# Reshaping a nanobody against the HigB toxin

The nanobody covered a largely helical surface of HigB, the RelE-like toxin of a type II HigAB toxin-antitoxin system from Gammaproteobacteria. This patch extended into neighboring loops and mixed aromatic, aliphatic and charged side chains.

Target sequence: MKVVATHRLAEAKEKFPASKTALDGWFRIMNFTDFPSELALRQSFAEMRNSGNEYWFLVPGTTLLLKAMINFKAQVAMVKDIRPGVL

Starting nanobody (VHH): QVQLVESGGGLVQAGGSLRLSCAASGRVSSSTDYAWFRQAPGKEREFVAAVFSDGLPYYADSVKGRFTISRDNAKNTVFLQMNSLKPEDTAVYYCAAKESSGDSYSYNSKRYWGQGTQVTVSS

Co-folded model of the target and the binder:
């Protein structure tokens, strides 16, 4: 899946340097895998929620929530926000 | 051009172990990312585990703690050690490869797939 608006990932890595490896991990999984549906995505990311096309991920091993807009037909994930939080 | 050949599949009883191997050839390097996927009959292909060029592993939650992915860059080979196998793990297991984006966030749509190896876990 193509990850766009990746400047927010770069900014998050600067702001939360202890989470750099985990944020890179999230990007690499999303970029490697063509997830065809929400169900397929949930098989890889147990700590996630969605409302419509807006998805929230608890970045594994961190306290960071990553919000993304996901279009499965286009195979695009737009990073919207990365901040500390809970699902 | 990348070729991937999986091996090590077979029939095993529940609670047993298997080790899958994936031999990569062609245009592969230490910067190549590898993953294992699986597909059960009537289901979508699902992510199992990945090991990226930095050597860091990632797992689907359904296999975490039971499966271990590793790579040998000298031999261009990827392994999946599968322990505590369950009937739900029954699937064709596919090796996949992709050139790493590193820290650049560049998108590369080219993925290479093996032909798969059957794993059957009996109860």
């Amino acid at each position: 899946m193509k990850v766009v608006a990746t400047h927010r990932l770069a900014e998050a890595k600067e702001k939360f340097p202890a989470s750099k490896t985990a944020l890179d991990g999230w990007f690499r999984i999303m970029n490697f895998t063509d997830f065809p549906s929400e169900l397929a995505l949930r098989q890889s990311f147990a700590e996630m929620r969605n409302s419509g096309n807006e998805y929230w991920f608890l970045v594994p091993g961190t306290t960071l929530l990553l919000k993304a807009m996901i279009n499965f037909k286009a195979q695009v994930a737009m990073v919207k926000d990365i901040r500390p939080g809970v699902l | 051009q990348v070729q991937l050949v999986e091996s090590g599949g077979g029939l095993v009883q529940a609670g047993g172990s298997l080790r899958l191997s994936c031999a990569a050839s062609g245009r592969v390097s230490s910067s190549t990312d590898y993953a294992w996927f699986r597909q059960a009959p009537g289901k979508e292909r699902e992510f199992v585990a990945a090991v990226f060029s930095d050597g860091l592993p990632y797992y689907a939650d359904s296999v975490k703690g039971r499966f271990t992915i590793s790579r040998d860059n000298a031999k261009n080979t990827v392994f999946l050690q599968m322990n505590s196998l369950k009937p739900e793990d029954t699937a064709v297991y596919y090796c996949a490869a992709k050139e790493s984006s590193g820290d650049s966030y560049s998108y590369n749509s080219k993925r290479y797939w093996g032909q798969g190896t059957q794993v059957t876990v009996s109860s």

Every structure and effect on binding described here was computed, not measured. Each variant was built on the current lead, meaning the best design up to that point, and compared with it. Numbering runs sequentially along each chain rather than following an antibody scheme.

## Lys98Tyr + Arg111Tyr

Predicted affinity after Lys98Tyr + Arg111Tyr stood far below that of the starting design, which remained the lead. In CDR3, Lys98 had rested against target Phe32, while Arg111 hydrogen-bonded to the backbone of target Asn31 and Phe32. The variant could not be placed reliably, perhaps because rigid rings fitted poorly where flexible chains had been.

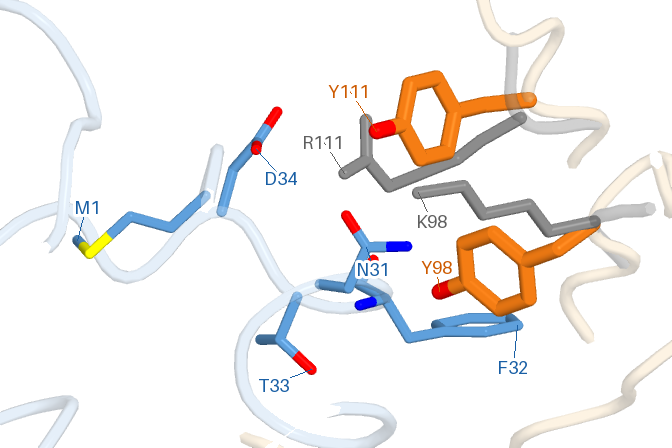
Lys98Tyr + Arg111Tyr overlaid on the earlier pose near target Asn31 and Phe32, with old side chains gray, new ones orange and target residues blue. Here and below, any dashes link polar atoms that lie close in one sampled model; only those that persist from model to model count as bonds in the text.

## Tyr107Ser + Ser109Gly + Arg111Thr

When modeled, Tyr107Ser + Ser109Gly + Arg111Thr appeared to enhance binding, and all three CDR3 replacements were kept. Position 107 exchanged contact with target Lys2 for a hydrogen bond to target Asn31. Thr111 retained a bond to the backbone of target Phe32 and also packed against that residue, while position 109 made no lasting contact either way. Short polar side chains may suit this edge, though their contributions were not separated.

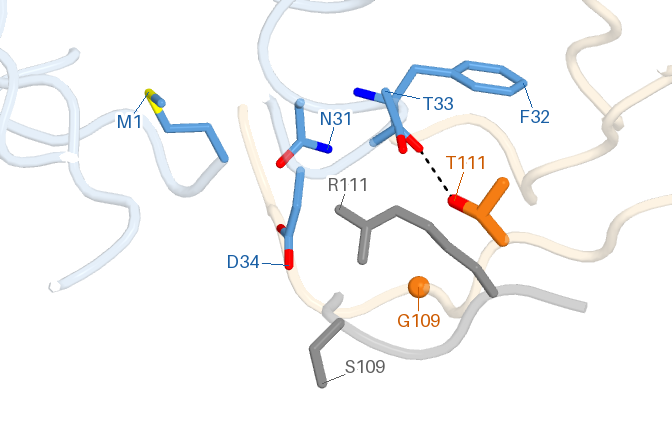
Ser109Gly + Arg111Thr with target Asn31, Phe32 and Thr33.

## Leu56Asp + Pro57Lys

With Leu56Asp + Pro57Lys, recognition of the target was expected to improve, and this variant became the lead. In CDR2, Leu56 had touched target Thr21, whereas Asp56 formed a salt bridge with target Arg28. Position 57 stayed out of steady contact. Elsewhere, the binder's Glu44 and Lys98 gained contacts and its Asp103 lost a salt bridge, so the new charge pair was only one possible cause.

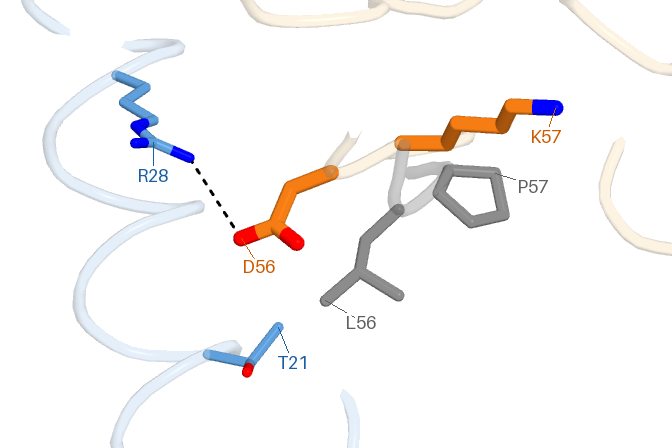
Leu56Asp + Pro57Lys with target Thr21 and Arg28.

## Phe52Tyr + Lys98Tyr

Modeling suggested that Phe52Tyr + Lys98Tyr greatly loosened binding, and the pair was discarded. The binder's Phe52 had lain against target Arg28 and Phe32, and its Lys98 had bonded to the backbone of target Asn31. No dependable complex emerged, making Tyr98 a suspect again.

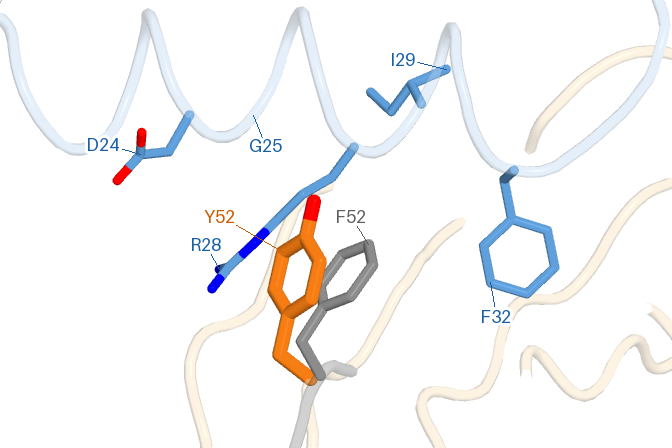
Phe52Tyr overlaid on the earlier pose near target Arg28, Ile29 and Phe32.

## Asp33Tyr + Phe52Tyr + Tyr105Val

Computed affinity after Asp33Tyr + Phe52Tyr + Tyr105Val fell far below that of the current lead, which was retained. Asp33 in CDR1 had only grazed target Phe32, but Tyr105 in CDR3 had covered target Thr6, Leu9, Lys13 and Phe27. Valine was probably too short to do likewise, although without a trustworthy pose the cause stayed open.

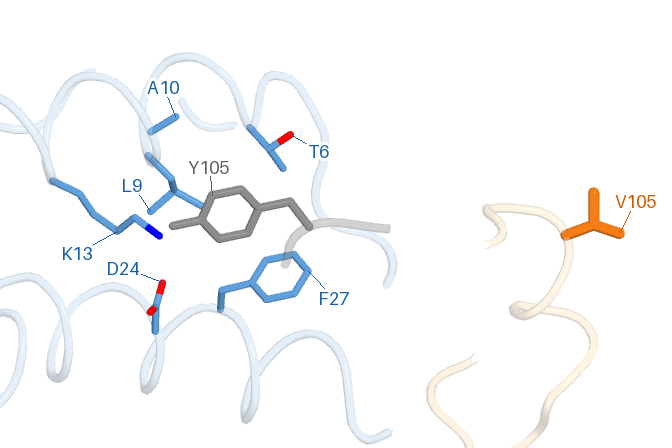
Tyr105Val overlaid on the earlier pose near target Leu9, Lys13 and Phe27.

## Ser104Leu

The replacement modeled here was Ser104Leu, and it appeared to enhance binding greatly, so it was carried forward. Serine at this CDR3 position had made no steady contact, whereas leucine reached target Asp24, Phe27 and Arg28. Even charged residues offer nonpolar carbon stems, and covering these beside an aromatic ring likely outweighed the lost hydrogen bond between binder Tyr105 and target Asp24.

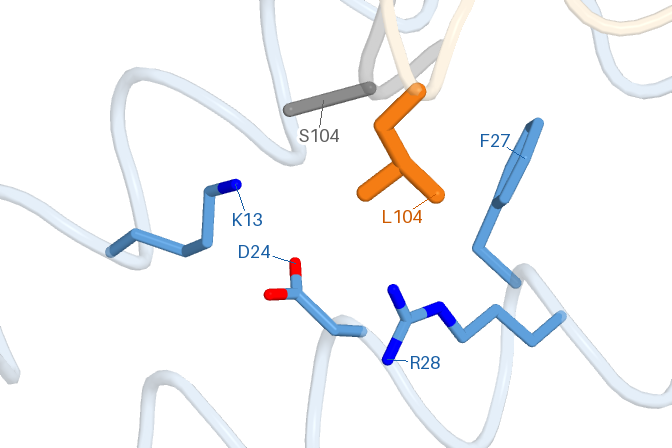
Ser104Leu with target Asp24, Phe27 and Arg28.

## Asp56Ala + Thr111Ala

With Asp56Ala + Thr111Ala, recognition was predicted to continue essentially unaltered, and the lead stayed as it was. Ala56 gave up the salt bridge to target Arg28. Ala111 lost the hydrogen bond to target Phe32 but still leaned against it. Neither polar interaction seemed essential, possibly because such bonds often barely repay the cost of displacing water.

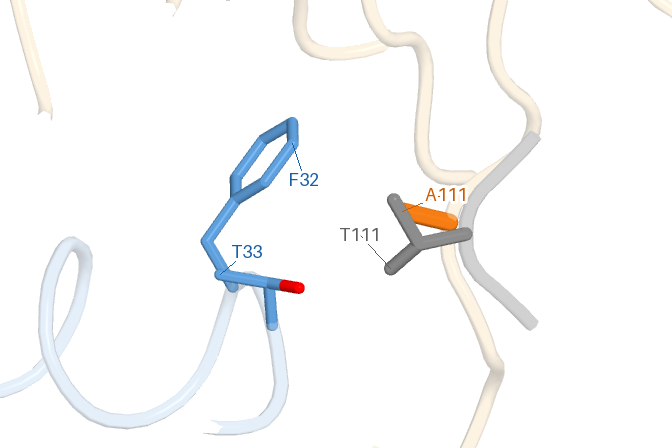
Thr111Ala with target Phe32 and Thr33.

## Asp56Asn + Tyr58Phe

The modeled complex suggested that Asp56Asn + Tyr58Phe loosened binding sharply, and neither was kept. Neutral Asn56 lost the salt bridge to target Arg28. Tyr58 in CDR2 had hydrogen-bonded to that arginine and to the backbone of target Thr21, whereas phenylalanine lay against target Gly25, Ile29 and Pro60. Since alanine had been tolerated at 56, the missing hydroxyl seemed the likelier cause.

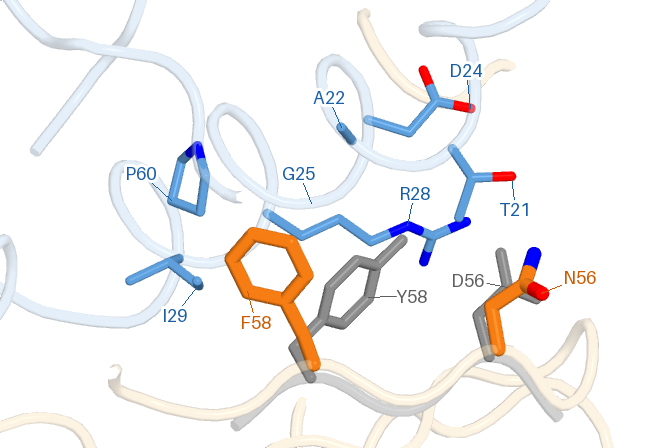
Asp56Asn + Tyr58Phe with target Thr21, Arg28, Ile29 and Pro60.

## Leu104Gly

Predicted affinity after Leu104Gly stood below that of the current lead, so leucine stayed. Glycine merely brushed target Phe27 and lost the packing against target Asp24 and Arg28. Binder Tyr105 regained its bond to that aspartate, apparently too little to replace the nonpolar contact.

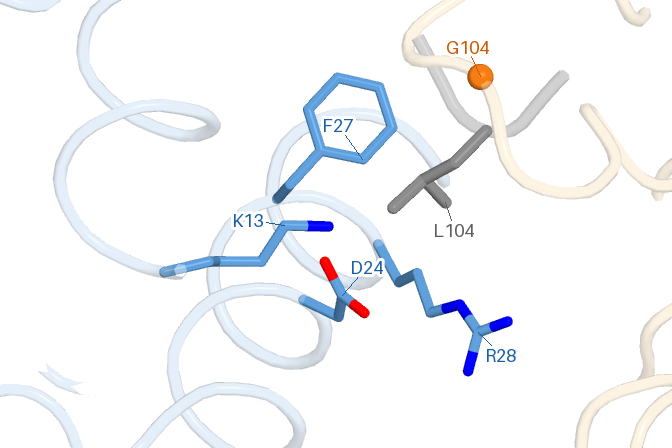
Leu104Gly with target Asp24, Phe27 and Arg28.

## Phe52Trp + Lys98Arg + Tyr105Phe

In the model, Phe52Trp + Lys98Arg + Tyr105Phe appeared to impair binding severely, and the variant was dropped. Trp52 spread onto target Gly25 and Ile29, but Arg98 lost the hydrogen bond to target Asn31, and Phe105 the one to target Lys13. The salt bridge from binder Asp54 to target Arg28 also disappeared. Broader packing seemingly did not compensate for these losses.

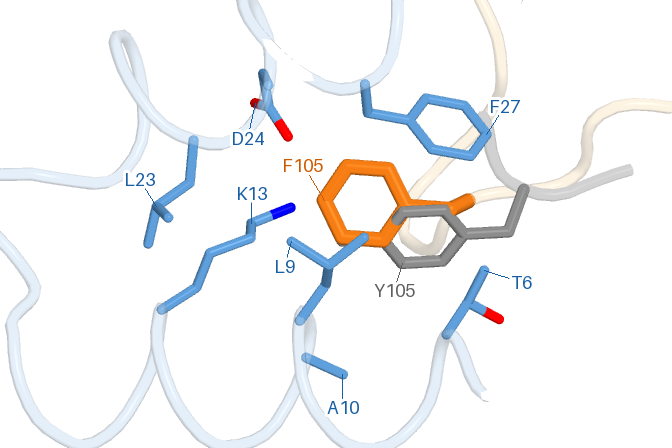
Tyr105Phe with target Thr6, Leu9, Lys13 and Phe27.

## Leu104Ser + Ser107Tyr

With Leu104Ser + Ser107Tyr, recognition was expected to deteriorate markedly, so neither starting residue was restored. Ser104 lost the leucine's hold on the target helix, and Tyr107 only skimmed target Asn31, to which the Ser107 backbone had bonded. The earlier single replacements at 104 suggested that it explained at least part of the decline.

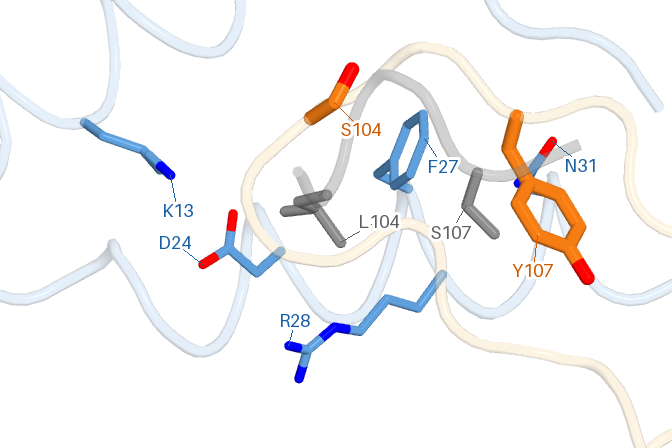
Leu104Ser + Ser107Tyr with target Phe27, Arg28 and Asn31.

## Asp56Asn + Lys98Phe + Asn108Asp

Modeling indicated that Asp56Asn + Lys98Phe + Asn108Asp made binding much looser, leaving the lead unchanged. No reliable pose was found. Binder Asn108 had lacked steady contacts and the salt bridge at 56 had seemed dispensable, so suspicion fell on a ring replacing Lys98 beside target Asn31 and Phe32.

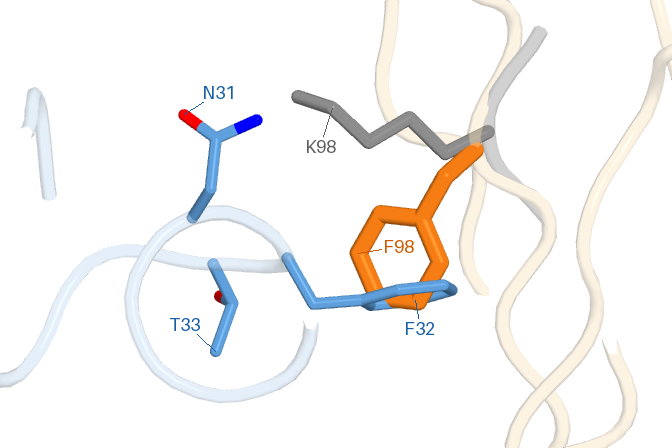
Lys98Phe overlaid on the earlier pose near target Asn31, Phe32 and Thr33.

## Tyr58Asp + Tyr105Trp

Computed affinity after Tyr58Asp + Tyr105Trp lay far below that of the current lead, and the pair was set aside. Both tyrosines had combined packing with hydrogen bonding, Tyr58 around target Thr21 and Arg28, and Tyr105 around target Lys13 and Phe27. Removing one ring or enlarging the other could have spoiled the fit, but the pose was too uncertain to tell.

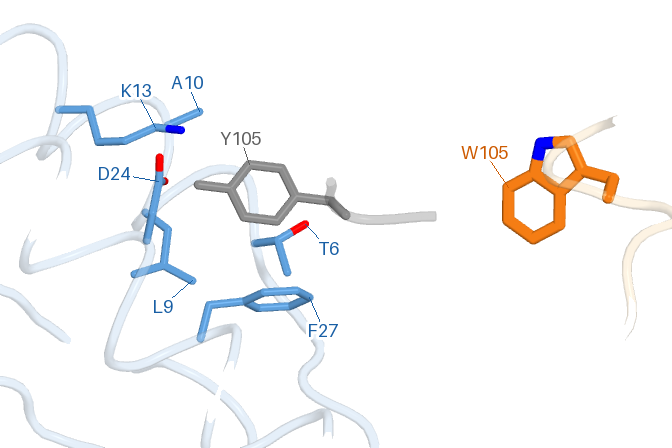
Tyr105Trp overlaid on the earlier pose near target Leu9, Lys13 and Phe27.

## Tyr34Phe + Tyr105Thr

The pair modeled here was Tyr34Phe + Tyr105Thr, which appeared to impair binding greatly and was not adopted. Position 34 in CDR1 grazed target Phe32 with either ring. Thr105, however, kept only a faint touch on target Phe27, losing the tyrosine's packing and its bond to target Lys13. Binder Leu104 and Trp113 also lost contacts, but the shrinkage at 105 was probably the main cause.

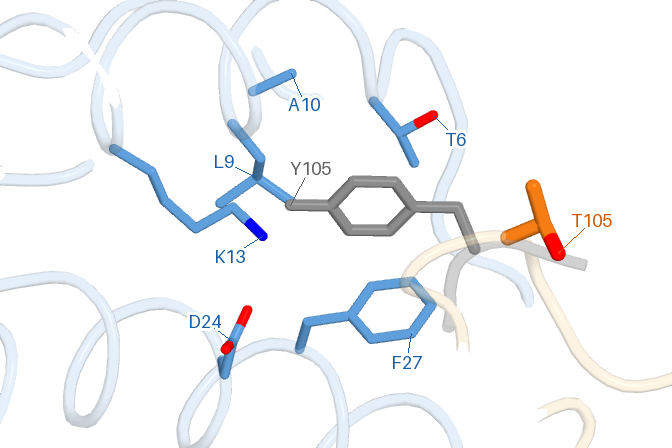
Tyr105Thr with target Thr6, Leu9, Lys13 and Phe27.

## Tyr58Phe

With Tyr58Phe alone, recognition was predicted to deteriorate sharply, so tyrosine stayed. Removing the hydroxyl eliminated the bonds to target Arg28 and the target Thr21 backbone. The ring's contacts shifted toward target Ile29 and Pro60, and binder Phe52 lost touch with target Phe32. This variant isolated the hydroxyl, which plausibly held CDR2 in position along the helix.

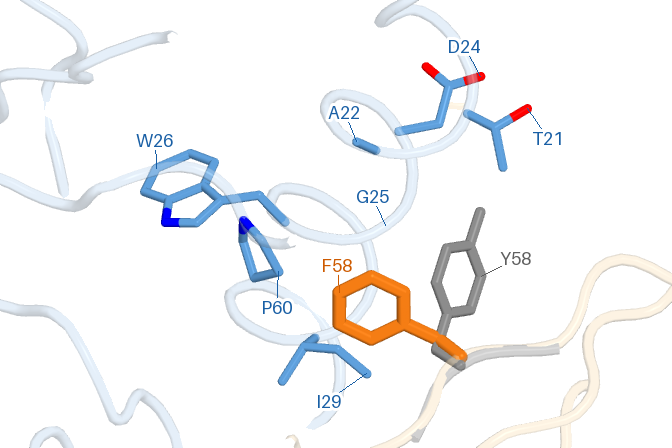
Tyr58Phe with target Thr21, Gly25, Ile29 and Pro60.

## Ala35Tyr

The model suggested that Ala35Tyr loosened binding drastically, and alanine was retained. Its methyl group in CDR1 had sat directly against target Phe32. The variant had no convincing placement, most likely because tyrosine claimed space that the target's ring needed.

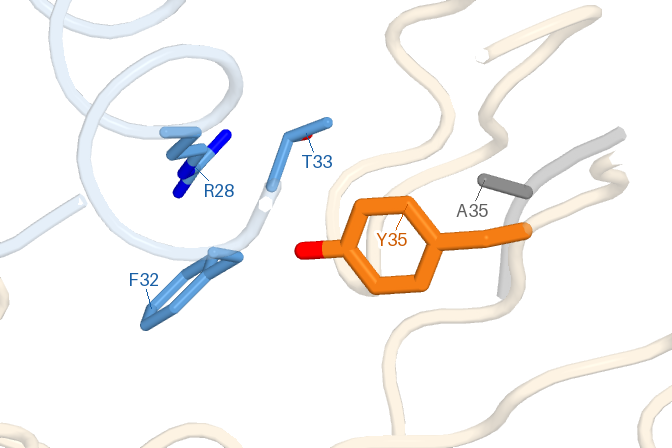
Ala35Tyr with target Arg28, Phe32 and Thr33.

## Phe52Thr + Asp54Leu

Predicted affinity after Phe52Thr + Asp54Leu stood far beneath that of the current lead, and both were rejected. Target Arg28 had been held by the ring of binder Phe52 and the charge of binder Asp54. Removing both may explain why no credible complex emerged.

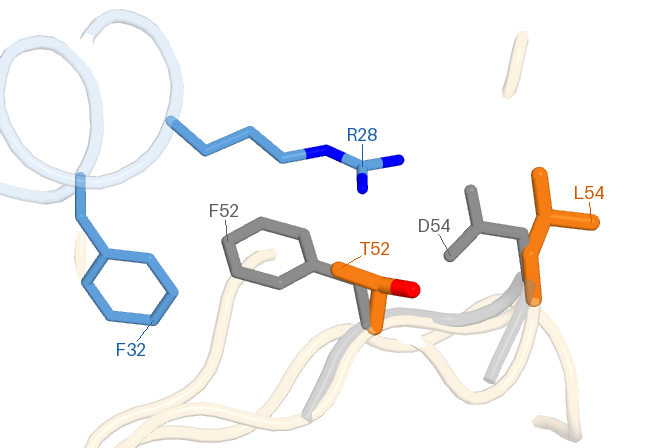
Phe52Thr + Asp54Leu overlaid on the earlier pose near target Arg28 and Phe32.

## Tyr34Asp + Phe52Leu + Ala96Gly

As modeled, Tyr34Asp + Phe52Leu + Ala96Gly appeared to impair binding heavily, and the lead was kept. All three original residues had bordered target Phe32, Tyr34 only lightly. Thinning that nonpolar lining and adding a charge nearby may have undone the pocket, though no reliable pose was available to show it.

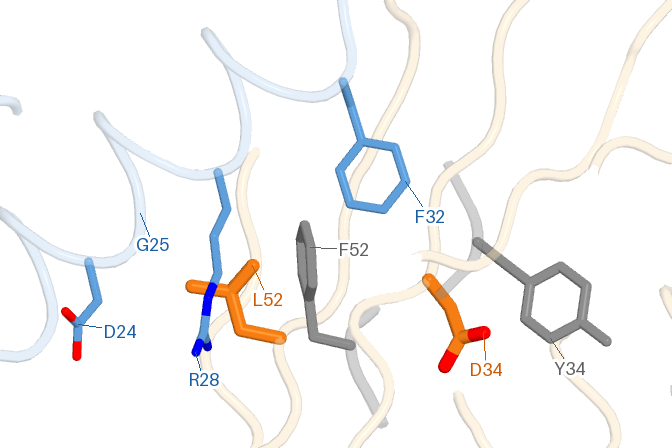
Tyr34Asp + Phe52Leu with target Arg28 and Phe32.

## Lys57Thr + Tyr58Phe + Thr111Lys

With Lys57Thr + Tyr58Phe + Thr111Lys, recognition was expected to deteriorate greatly, and none was carried forward. Position 57 still lacked steady contact. Lys111 preserved the interactions with target Phe32 and added a salt bridge to target Asp34, but Phe58 again lost the tyrosine's hydrogen bonds. That replacement had been costly alone and probably dominated here.

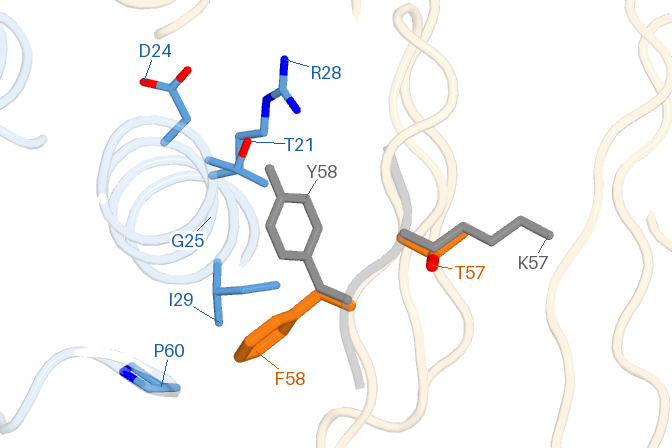
Lys57Thr + Tyr58Phe with target Thr21, Arg28, Ile29 and Pro60.

## The final design and its interface

The best design carried Leu56Asp + Pro57Lys + Ser104Leu + Tyr107Ser + Ser109Gly + Arg111Thr. It was predicted to bind far better than the starting nanobody, with a confidently modeled interface.

Final sequence: QVQLVESGGGLVQAGGSLRLSCAASGRVSSSTDYAWFRQAPGKEREFVAAVFSDGDKYYADSVKGRFTISRDNAKNTVFLQMNSLKPEDTAVYYCAAKESSGDLYSSNGKTYWGQGTQVTVSS

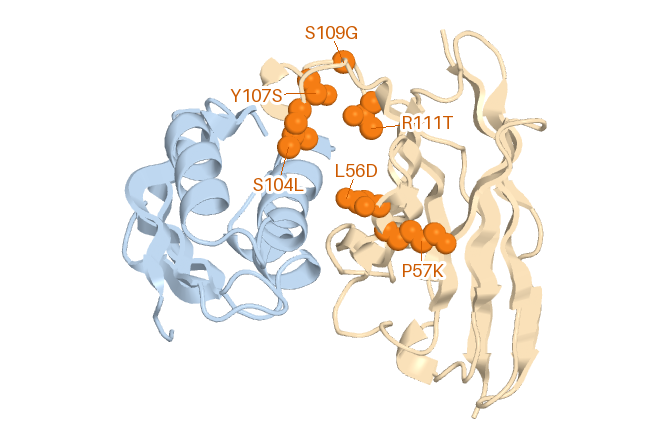
The final complex, with the target pale blue, the binder pale orange and side chains that differ from the start as orange spheres.

The predictions favored a close-fitting pocket for target Phe32, formed by the binder's small Ala35 and Ala96, aromatic Phe37 and Phe52, and flexible Lys98, with a short residue at 111. The framework extended the interface, with binder Glu44, Glu46 and Phe47 meeting the helix around target Gln43 and Ser44, although these positions were never varied.

Around target Arg28, the favored arrangement combined the binder's acidic Asp54 with Tyr58 and its hydroxyl, while the additional salt bridge from Asp56 seemed optional. Around target Phe27, the predictions favored nonpolar Leu104 in CDR3, next to a Tyr105 that also bonded to target Lys13.

Single replacements gave the clearest guidance on what to avoid in the binder: a bulky ring at 35, loss of the hydroxyl at 58, and a very small residue at 104. Combined replacements argued more tentatively against aromatics at 98 and against exchanging Phe52 or Tyr105, even for close chemical relatives.